# Designing a nanobody against NrdH-redoxin

This site on NrdH-redoxin from Bacillales poses a problem of mixed chemistry. Aromatic and aliphatic side chains, which favor burial, lie among acidic ones, which need water or a polar partner. A binder has to accommodate both in a small space.

Target sequence: MHKIILYTQPDCPPCEYSKLFLQEHGFDFEIKDIQKDPIAKKELIKKYQSFSTPTFIIDDSVIYGFDLEKITTALNIEV

Starting nanobody (VHH): QVQLVESGGGSVQAGGSLRLSCAASGRTSSIFLMAWFRQAPGKERENVAVIFVKYGFTYYAESVKGRFTISRDNAKNTVYLQMNSLKPEDTAVYYCAALARPAGSTDPRGLKLYWGQGTQVTVSS

Predicted starting complex, target first:
């Protein structure tokens, strides 16, 4: 079981296909919208040193953008 | 289960164009997405472009946006990378990859990233 948080914002096409990727493959994840939730925005910048969406938090890994190799590695998908 | 063969690499002068091809064979119906990666000498391998098979969505690394186009021929199970306005910085081995479910897996999370052997692209000044 992975703990997955996906930071998103409106008008973010890569955010949309990130959601579809996780949903299609049956992963449970939490969505945090940085436009609607100022706490999520502060958390993304201060805790994770990220200034962009999508940002994936998968267990202890912070992944900026849709970096397929890093995402599949963090999810223990055979690479 | 999935085999990938790249072609179309070669040498070209800066400003030129090349088109890479990646032919998929085997259990191609299990492919969720196909991608191009590249690795320059002394650098980490980086994701260049992705195409989602079912939905047709595409992704590009910022360094290639507007210059490279990924596309797919559904009938041939072949993915292309059209590379325009090439720069010396694009010199690398380019790898095709496919994310697919291995045979016998009933777990929707049972995925594997399959890799091609790579094709060299050299862009001279």
């Amino acid at each position: 079981m992975h703990k997955i948080i996906l930071y998103t914002q409106p008008d973010c096409p890569p955010c949309e296909y990130s959601k579809l990727f996780l949903q299609e493959h049956g992963f449970d994840f939490e969505i945090k919208d940085i436009q609607k939730d100022p706490i999520a925005k502060k958390e993304l910048i201060k805790k994770y040193q990220s200034f962009s969406t999508p940002t994936f938090i998968i267990d202890d890994s912070v992944i900026y953008g849709f970096d397929l190799e890093k995402i599949t590695t963090a999810l223990n998908i055979e690479v | 289960q999935v085999q990938l063969v790249e072609s179309g690499g070669g040498s070209v002068q800066a400003g030129g164009s090349l088109r890479l091809s990646c032919a998929a064979s085997g259990r191609t119906s299990s492919i969720f997405l196909m991608a191009w990666f590249r690795q320059a000498p002394g650098k980490e391998r980086e994701n260049v472009a992705v195409i989602f098979v079912k939905y047709g969505f595409t992704y590009y690394a910022e360094s290639v946006k507007g210059r490279f186009t990924i596309s797919r021929d559904n009938a041939k199970n072949t993915v292309y990378l059209q590379m325009n306005s090439l720069k010396p910085e694009d010199t690398a081995v380019y790898y095709c990859a496919a994310l697919a479910r291995p045979a016998g897996s009933t777990d929707p999370r049972g995925l594997k990233l399959y890799w091609g052997q790579g094709t060299q692209v050299t862009v001279s000044s």

All structures and effects here come from comparing computed models of the interface, and none is measured. Residues are numbered sequentially along each chain, without an antibody numbering scheme. Each step mutates the nanobody and compares it with the parent, the best design up to that point.

## Step 1: Phe32→Leu

Phe32 in CDR1 rests against the target's Phe21 and His25. What happens if it becomes leucine?

Prediction: The variant scores below the parent and has no reliable docked model. In this parent, the aromatic ring may help hold the loop against the target's rings.

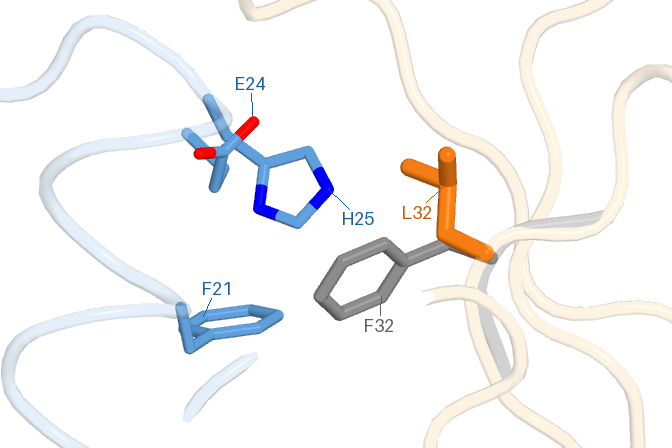
Phe32→Leu near target Phe21, Glu24 and His25, with the old side chain gray, the new one orange and the target's residues blue. Throughout, dashed lines are the polar contacts of just the one model drawn; a bond that most other predictions lack is treated as absent in the text.

## Step 2: Tyr59→Leu + Arg109→Tyr

Tyr59 in CDR2 meets target Tyr17 and Phe66, while Arg109 in CDR3 lies against target Gly26 and Phe27. How do leucine and tyrosine fare in their places?

Prediction: The pair underperforms in silico. Its placement is uncertain, and the effects of losing a ring and losing a charge cannot be separated.

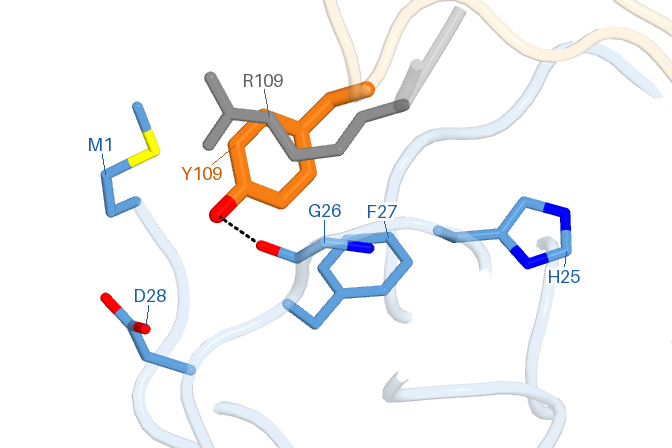
Arg109→Tyr beside target His25, Gly26, Phe27 and Asp28.

## Step 3: Leu33→Gln + Leu111→Ile

Leu33 in CDR1 touches target Phe66 and Leu68. Leu111 in CDR3 touches target His25 and Ile77, and its backbone hydrogen-bonds to that of Glu78. What follows from an amide at 33 and an isomer at 111?

Prediction: Predicted binding is greatly reduced, with no trustworthy pose. Isoleucine branches closer to the backbone and might fit differently, but either mutation could be responsible.

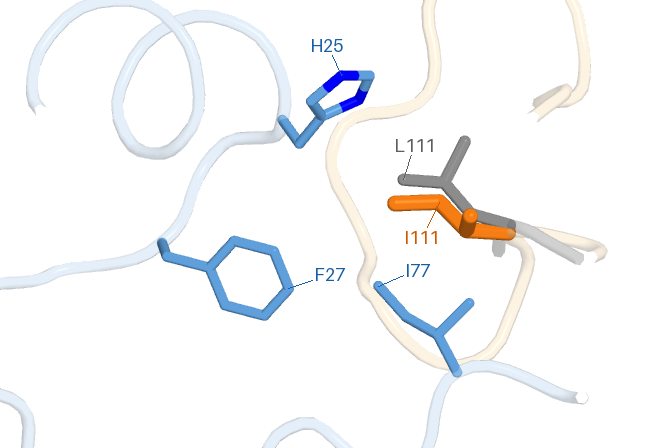
Leu111→Ile laid onto the parent's pose, with target His25, Phe27 and Ile77.

## Step 4: Ala35→Val + Leu113→Val

Ala35 in CDR1 only grazes target Leu68. Leu113 in CDR3 contacts target Val79 and shares a backbone hydrogen bond with Glu78. What does valine do at both positions?

Prediction: This is expected to be a weaker binder, and its orientation is unresolved. Crowding at 35 and shorter reach at 113 are both plausible causes.

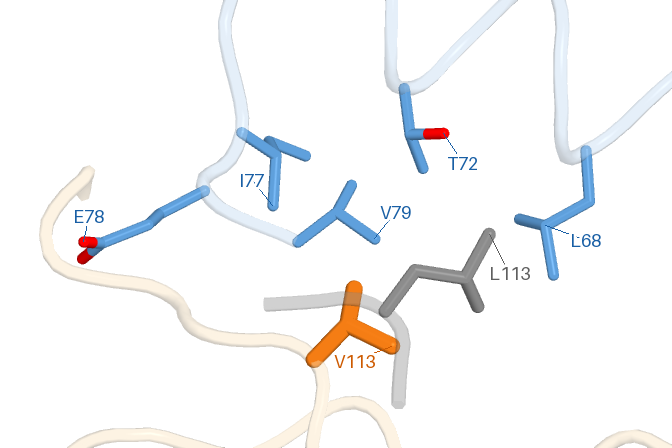
Leu113→Val among target Leu68, Thr72, Ile77, Glu78 and Val79.

## Step 5: Tyr55→Thr + Asp107→Ser

Tyr55 in CDR2 hydrogen-bonds to target Glu24, and Asp107 in CDR3 has no lasting target contact. How does the design respond to small hydroxyl side chains here?

Prediction: The predicted effect is negative, and no dependable complex emerges. Threonine may be too short to reach Glu24, though the serine could also alter CDR3.

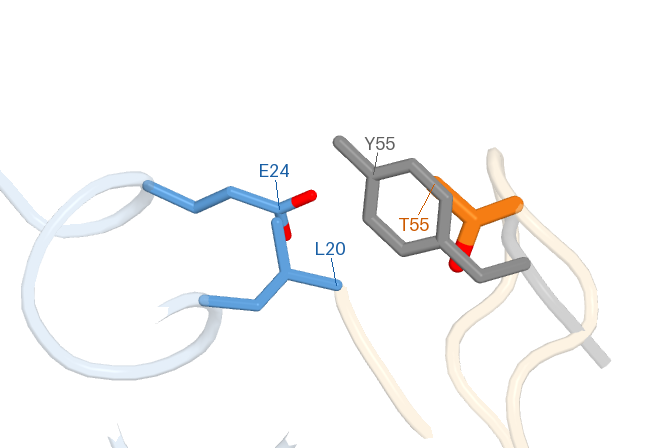
Tyr55→Thr near target Leu20 and Glu24.

## Step 6: Tyr59→Ile

Tyr59 lies against target Tyr17 and Phe66. What is the effect of isoleucine?

Prediction: Predicted binding is essentially unchanged, and the parent stays. Ile59 touches the same rings, suggesting that a suitable aliphatic surface can stand in for tyrosine.

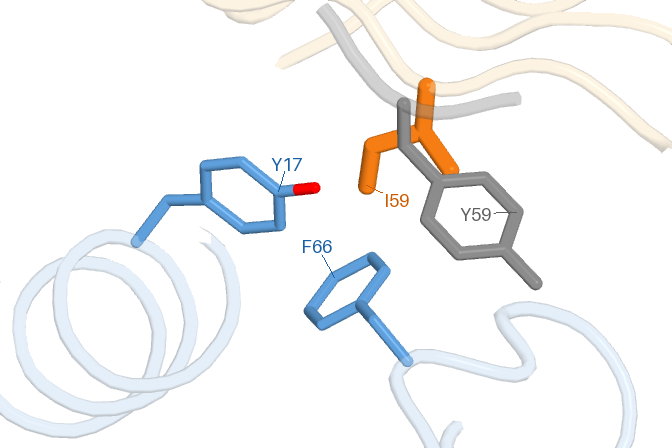
Tyr59→Ile with target Tyr17 and Phe66.

## Step 7: Tyr59→Phe + Leu111→Val

Tyr59 meets target Tyr17 and Phe66, while Leu111 meets target His25 and Ile77 and bonds to the Glu78 backbone. What if one loses its hydroxyl and the other is shortened?

Prediction: The variant scores below the parent, without a settled pose. Since isoleucine at 59 manages without a hydroxyl, valine is the likelier cause, although this pair does not isolate it.

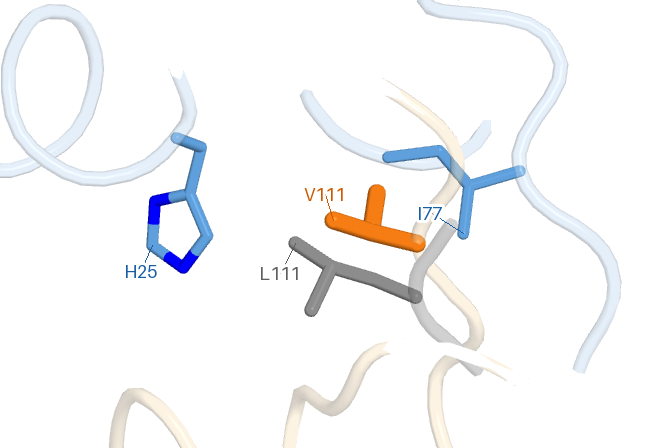
Leu111→Val beside target His25 and Ile77.

## Step 8: Leu33→Asp

Leu33 sits against the target's nonpolar Phe66 and Leu68. What does a carboxylate do in its place?

Prediction: The variant outperforms the parent in silico by a large margin and becomes the new parent. Asp33's own contacts do not explain this: it lies near the like charge of target Glu24, and nanobody Phe32 loses target Phe21.

The gains appear in the framework. Nanobody Glu44 forms a salt bridge with target Lys70, while nanobody Asn47 touches target Asp67 and hydrogen-bonds to the Leu68 backbone. The nanobody probably settles into a shifted position that allows these contacts.

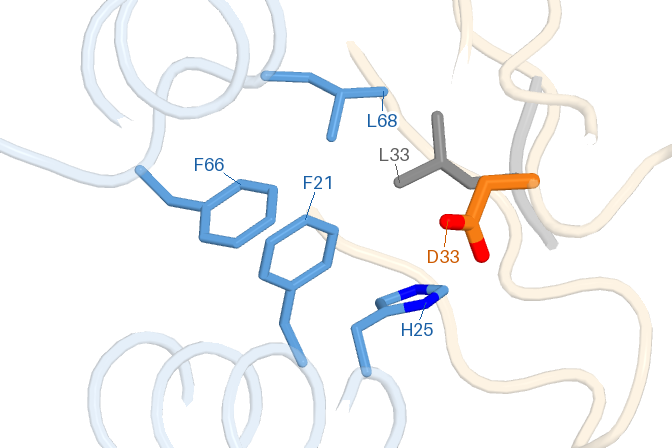
Leu33→Asp with target Phe21, His25, Phe66 and Leu68.

## Step 9: Thr58→Tyr + Leu99→Tyr

In the Asp33 parent, the backbone of Thr58 in CDR2 hydrogen-bonds to target Tyr17, and Leu99 in CDR3 touches target Phe21. How does tyrosine fare at both?

Prediction: The predicted effect is strongly negative, and the docking is unreliable. A bulky ring may not fit beside Phe21, but the mutation at 58 could contribute too.

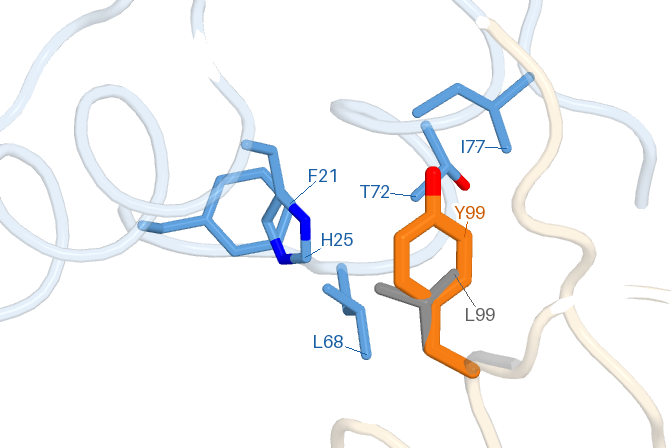
Leu99→Tyr laid onto the parent's pose, with target Phe21, His25, Leu68, Thr72 and Ile77.

## Step 10: Lys54→Arg + Lys112→Trp

Lys54 in CDR2 just brushes target Glu24, and Lys112 in CDR3 lies along target Glu78. What comes of swapping them for arginine and tryptophan?

Prediction: A much weaker binder is expected, with no well-defined pose. Tryptophan removes a positive charge beside an acid, a plausible cost that cannot be separated from the arginine's effect.

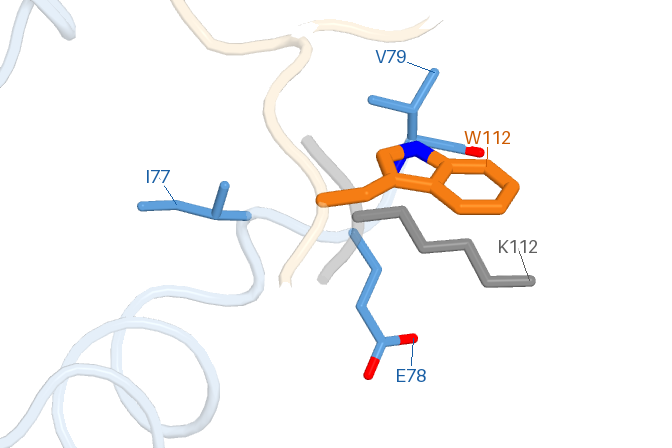
Lys112→Trp near target Ile77, Glu78 and Val79.

## Step 11: Phe57→Arg

Phe57 in CDR2 covers target Tyr17 and Leu20. How does a long, positively charged side chain compare?

Prediction: It scores far below the parent and cannot be placed with confidence. This patch probably favors a nonpolar ring over a charge that is costly to bury.

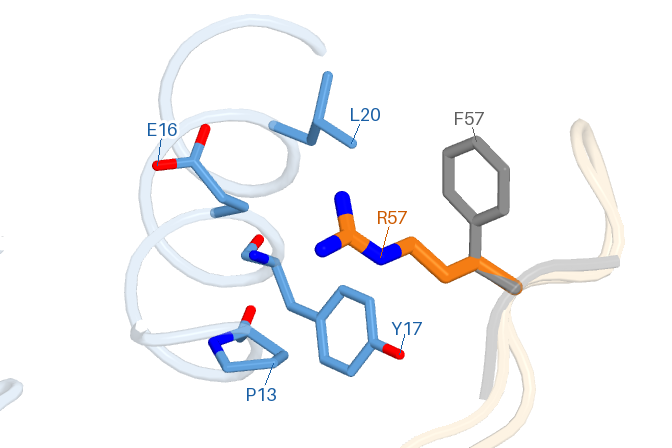
Phe57→Arg laid onto the parent's pose, with target Pro13, Glu16, Tyr17 and Leu20.

## Step 12: Leu99→Ile

Leu99 contacts target Phe21. What happens when its branch moves one carbon toward the backbone?

Prediction: Predicted binding is sharply reduced, leaving no credible pose. Size and hydrophobicity hardly change, so leucine's shape seems to matter, either for the contact or for the loop's conformation.

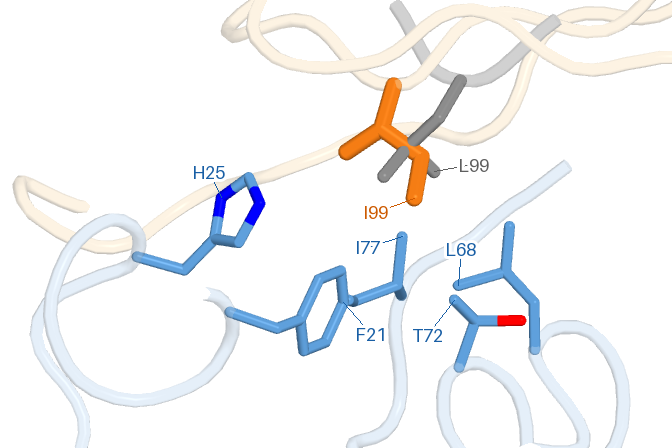
Leu99→Ile among target Phe21, His25, Leu68, Thr72 and Ile77.

## Step 13: Leu113→Tyr

Leu113 now touches target Leu68, Glu69 and Val79, and has its backbone hydrogen bond with Glu78. What does tyrosine do here?

Prediction: The variant underperforms heavily in silico, and its binding mode is uncertain. The ring may be too large for this space, which could also strain the backbone pairing.

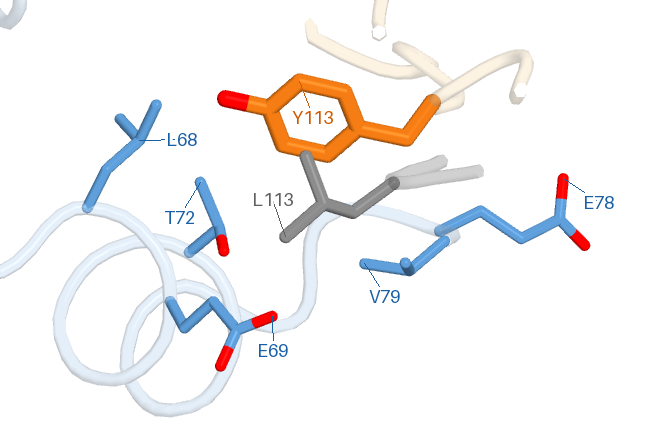
Leu113→Tyr with target Leu68, Glu69, Thr72, Glu78 and Val79.

## Step 14: Tyr55→Lys + Leu113→Val

Tyr55 makes only glancing contact with target Glu24 in this parent. Leu113 sits among target Leu68, Glu69 and Val79, bonded to the Glu78 backbone. How do lysine and valine perform together?

Prediction: The predicted effect is large and negative, with no firm pose. Lysine could in principle pair with Glu24, but any benefit is outweighed. Val113 also accompanies the loss in step 4, making it a suspect, though it is not tested alone.

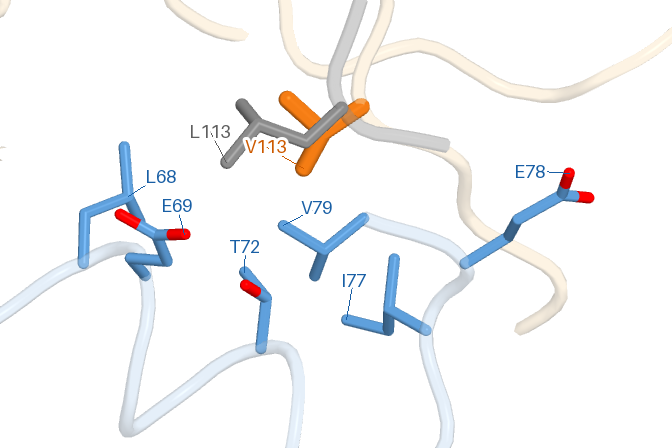
Leu113→Val with target Leu68, Glu69, Thr72, Ile77, Glu78 and Val79.

## Step 15: Leu111→Val

Leu111 spans target His25 and Ile77. What does valine do as the only mutation?

Prediction: It is expected to be a far weaker binder. Val111 keeps Ile77 but loses His25, suggesting that this position needs enough length to reach both.

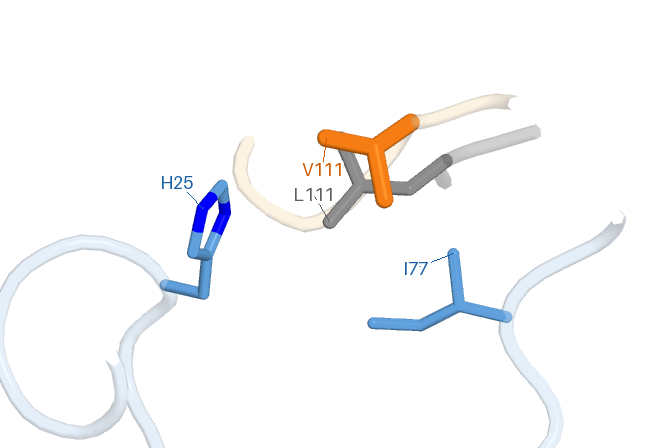
Leu111→Val near target His25 and Ile77.

## Step 16: Leu111→Tyr

Leu111 again starts against target His25 and Ile77. How does a larger side chain with a hydroxyl fare?

Prediction: Tyrosine scores below the parent, though less severely than valine. It keeps both partners and hydrogen-bonds to the side chain and backbone of His25, while nanobody Tyr55 gains contact with target Glu24. These additions do not explain the decline; burying the hydroxyl or fitting the ring may cost more than they return.

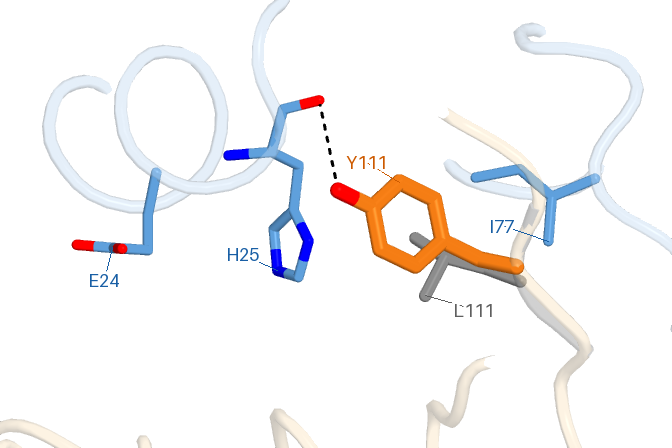
Leu111→Tyr with target Glu24, His25 and Ile77.

## Step 17: Val50→Phe + Tyr59→Arg

Val50 in CDR2 touches target Phe66. Tyr59 contacts target Pro14, Tyr17 and Phe66, and hydrogen-bonds to the Phe66 backbone. What results from a ring at 50 and a charge at 59?

Prediction: Predicted binding is greatly reduced. Phe50 reaches target Tyr17, Phe21, Phe66 and Leu68, but Arg59 keeps only its contact with Phe66. Nanobody Phe52 gains target Leu20 and Glu24, and Tyr55 gains Leu20. Meanwhile, the framework contacts that Glu44 and Asn47 acquired in step 8 disappear. The pair may tilt the nanobody toward CDR2 at the framework's expense.

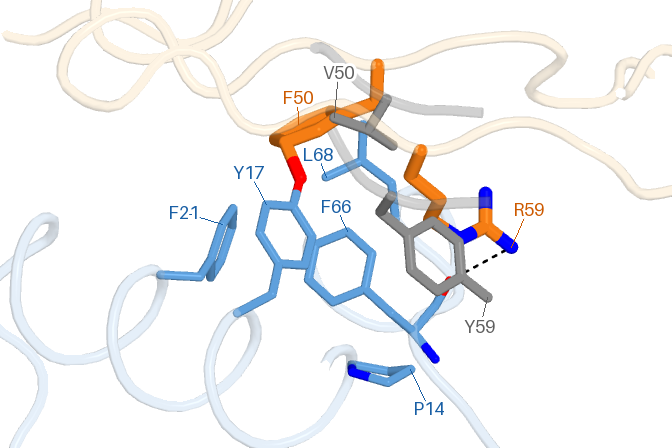
Val50→Phe and Tyr59→Arg among target Pro14, Tyr17, Phe21, Phe66 and Leu68.

## Step 18: Phe32→Leu + Pro102→Arg

Phe32 now touches only target His25, and Pro102 in CDR3 has no steady partner on the target. What do leucine and arginine bring?

Prediction: Predicted binding is improved, and both mutations join Asp33 in the new parent. Leu32 keeps His25, and Arg102 forms a salt bridge with target Glu78. Nanobody Asp33 gains a hydrogen bond to target Tyr17, which Val50 now also touches. Nanobody Phe52 trades target Phe21 and Phe66 for Glu24, and Thr58 loses its backbone bond to Tyr17.

The salt bridge is an appealing explanation, but neither mutation is isolated in this parent. Leucine may be better tolerated than in step 1 because Phe32 has already left target Phe21.

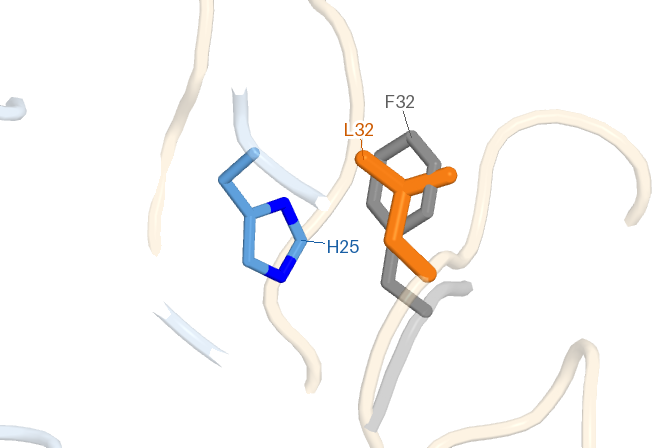
Phe32→Leu beside target His25.

## Step 19: Tyr59→Ile + Ala103→Glu

Tyr59 lies against target Pro14, Tyr17 and Phe66, with a hydrogen bond to the Phe66 backbone. Ala103 in CDR3 makes no consistent target contact. How do isoleucine and glutamate compare?

Prediction: The pair outperforms the parent in silico, and both mutations are kept. Ile59 gives up the hydrogen bond but retains the other contacts and adds target Pro13. The backbones of nanobody Ile51 and Phe52 gain hydrogen bonds to target Tyr17, and Tyr55 bonds to target Glu24.

The more compact side chain may let CDR2 settle closer. However, Ile59 alone is neutral in step 6, and Glu103 could act indirectly despite having no steady contact, so the credit remains with the pair.

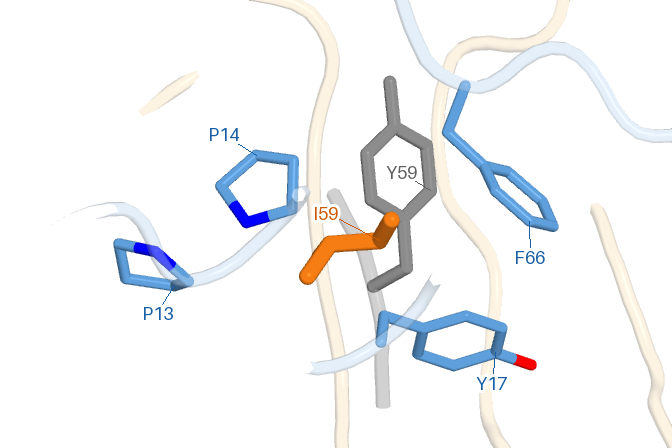
Tyr59→Ile with target Pro13, Pro14, Tyr17 and Phe66.

## The resulting design

The best design carries Phe32→Leu + Leu33→Asp + Tyr59→Ile + Pro102→Arg + Ala103→Glu. It scores far above the starting nanobody, and its interface is modelled with confidence.

Final sequence: QVQLVESGGGSVQAGGSLRLSCAASGRTSSILDMAWFRQAPGKERENVAVIFVKYGFTIYAESVKGRFTISRDNAKNTVYLQMNSLKPEDTAVYYCAALARREGSTDPRGLKLYWGQGTQVTVSS

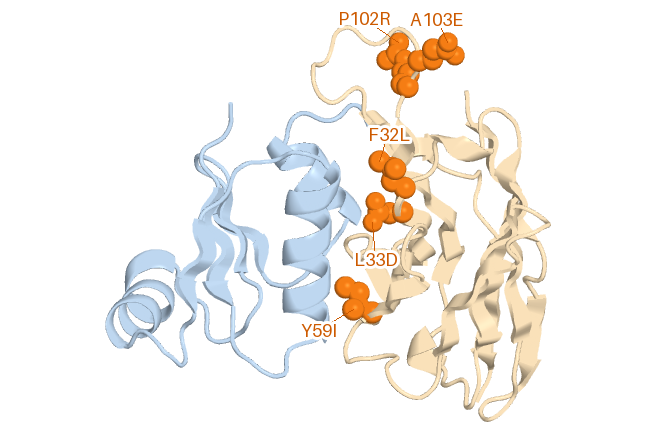
The final complex, with the target pale blue, the nanobody pale orange and the side chains that differ from the start as orange spheres.

## What does this target want from a binder?

The predictions favor nonpolar side chains of the appropriate shape. In CDR2, nanobody Val50, Phe52, Phe57 and Ile59 surround target Tyr17 and together extend over Pro13, Pro14, Leu20 and Phe66. Position 57 suits a ring, while 59 accepts tyrosine or isoleucine. In CDR3, leucine is preferred at 99 against target Phe21, at 111 against Phe27 and Ile77, and at 113 against Leu68 and Val79, where its backbone also pairs with Glu78.

Polar partners complete the modelled interface. Aspartate at nanobody position 33 brings the largest predicted gain, and in the final design hydrogen-bonds to target Tyr17 and His25. Nanobody Lys54 and Tyr55 engage target Glu24, and Arg102 and Lys112 pair with Glu78. In the framework, Arg45 pairs with target Glu69, Glu44 with Lys70, and Asn47 bonds to Asp67 and the Leu68 backbone.

The predictions argue against arginine at 57, isoleucine at 99, valine or tyrosine at 111, and tyrosine at 113. They also disfavor extra local contacts that come with the loss of the framework's hold on the target.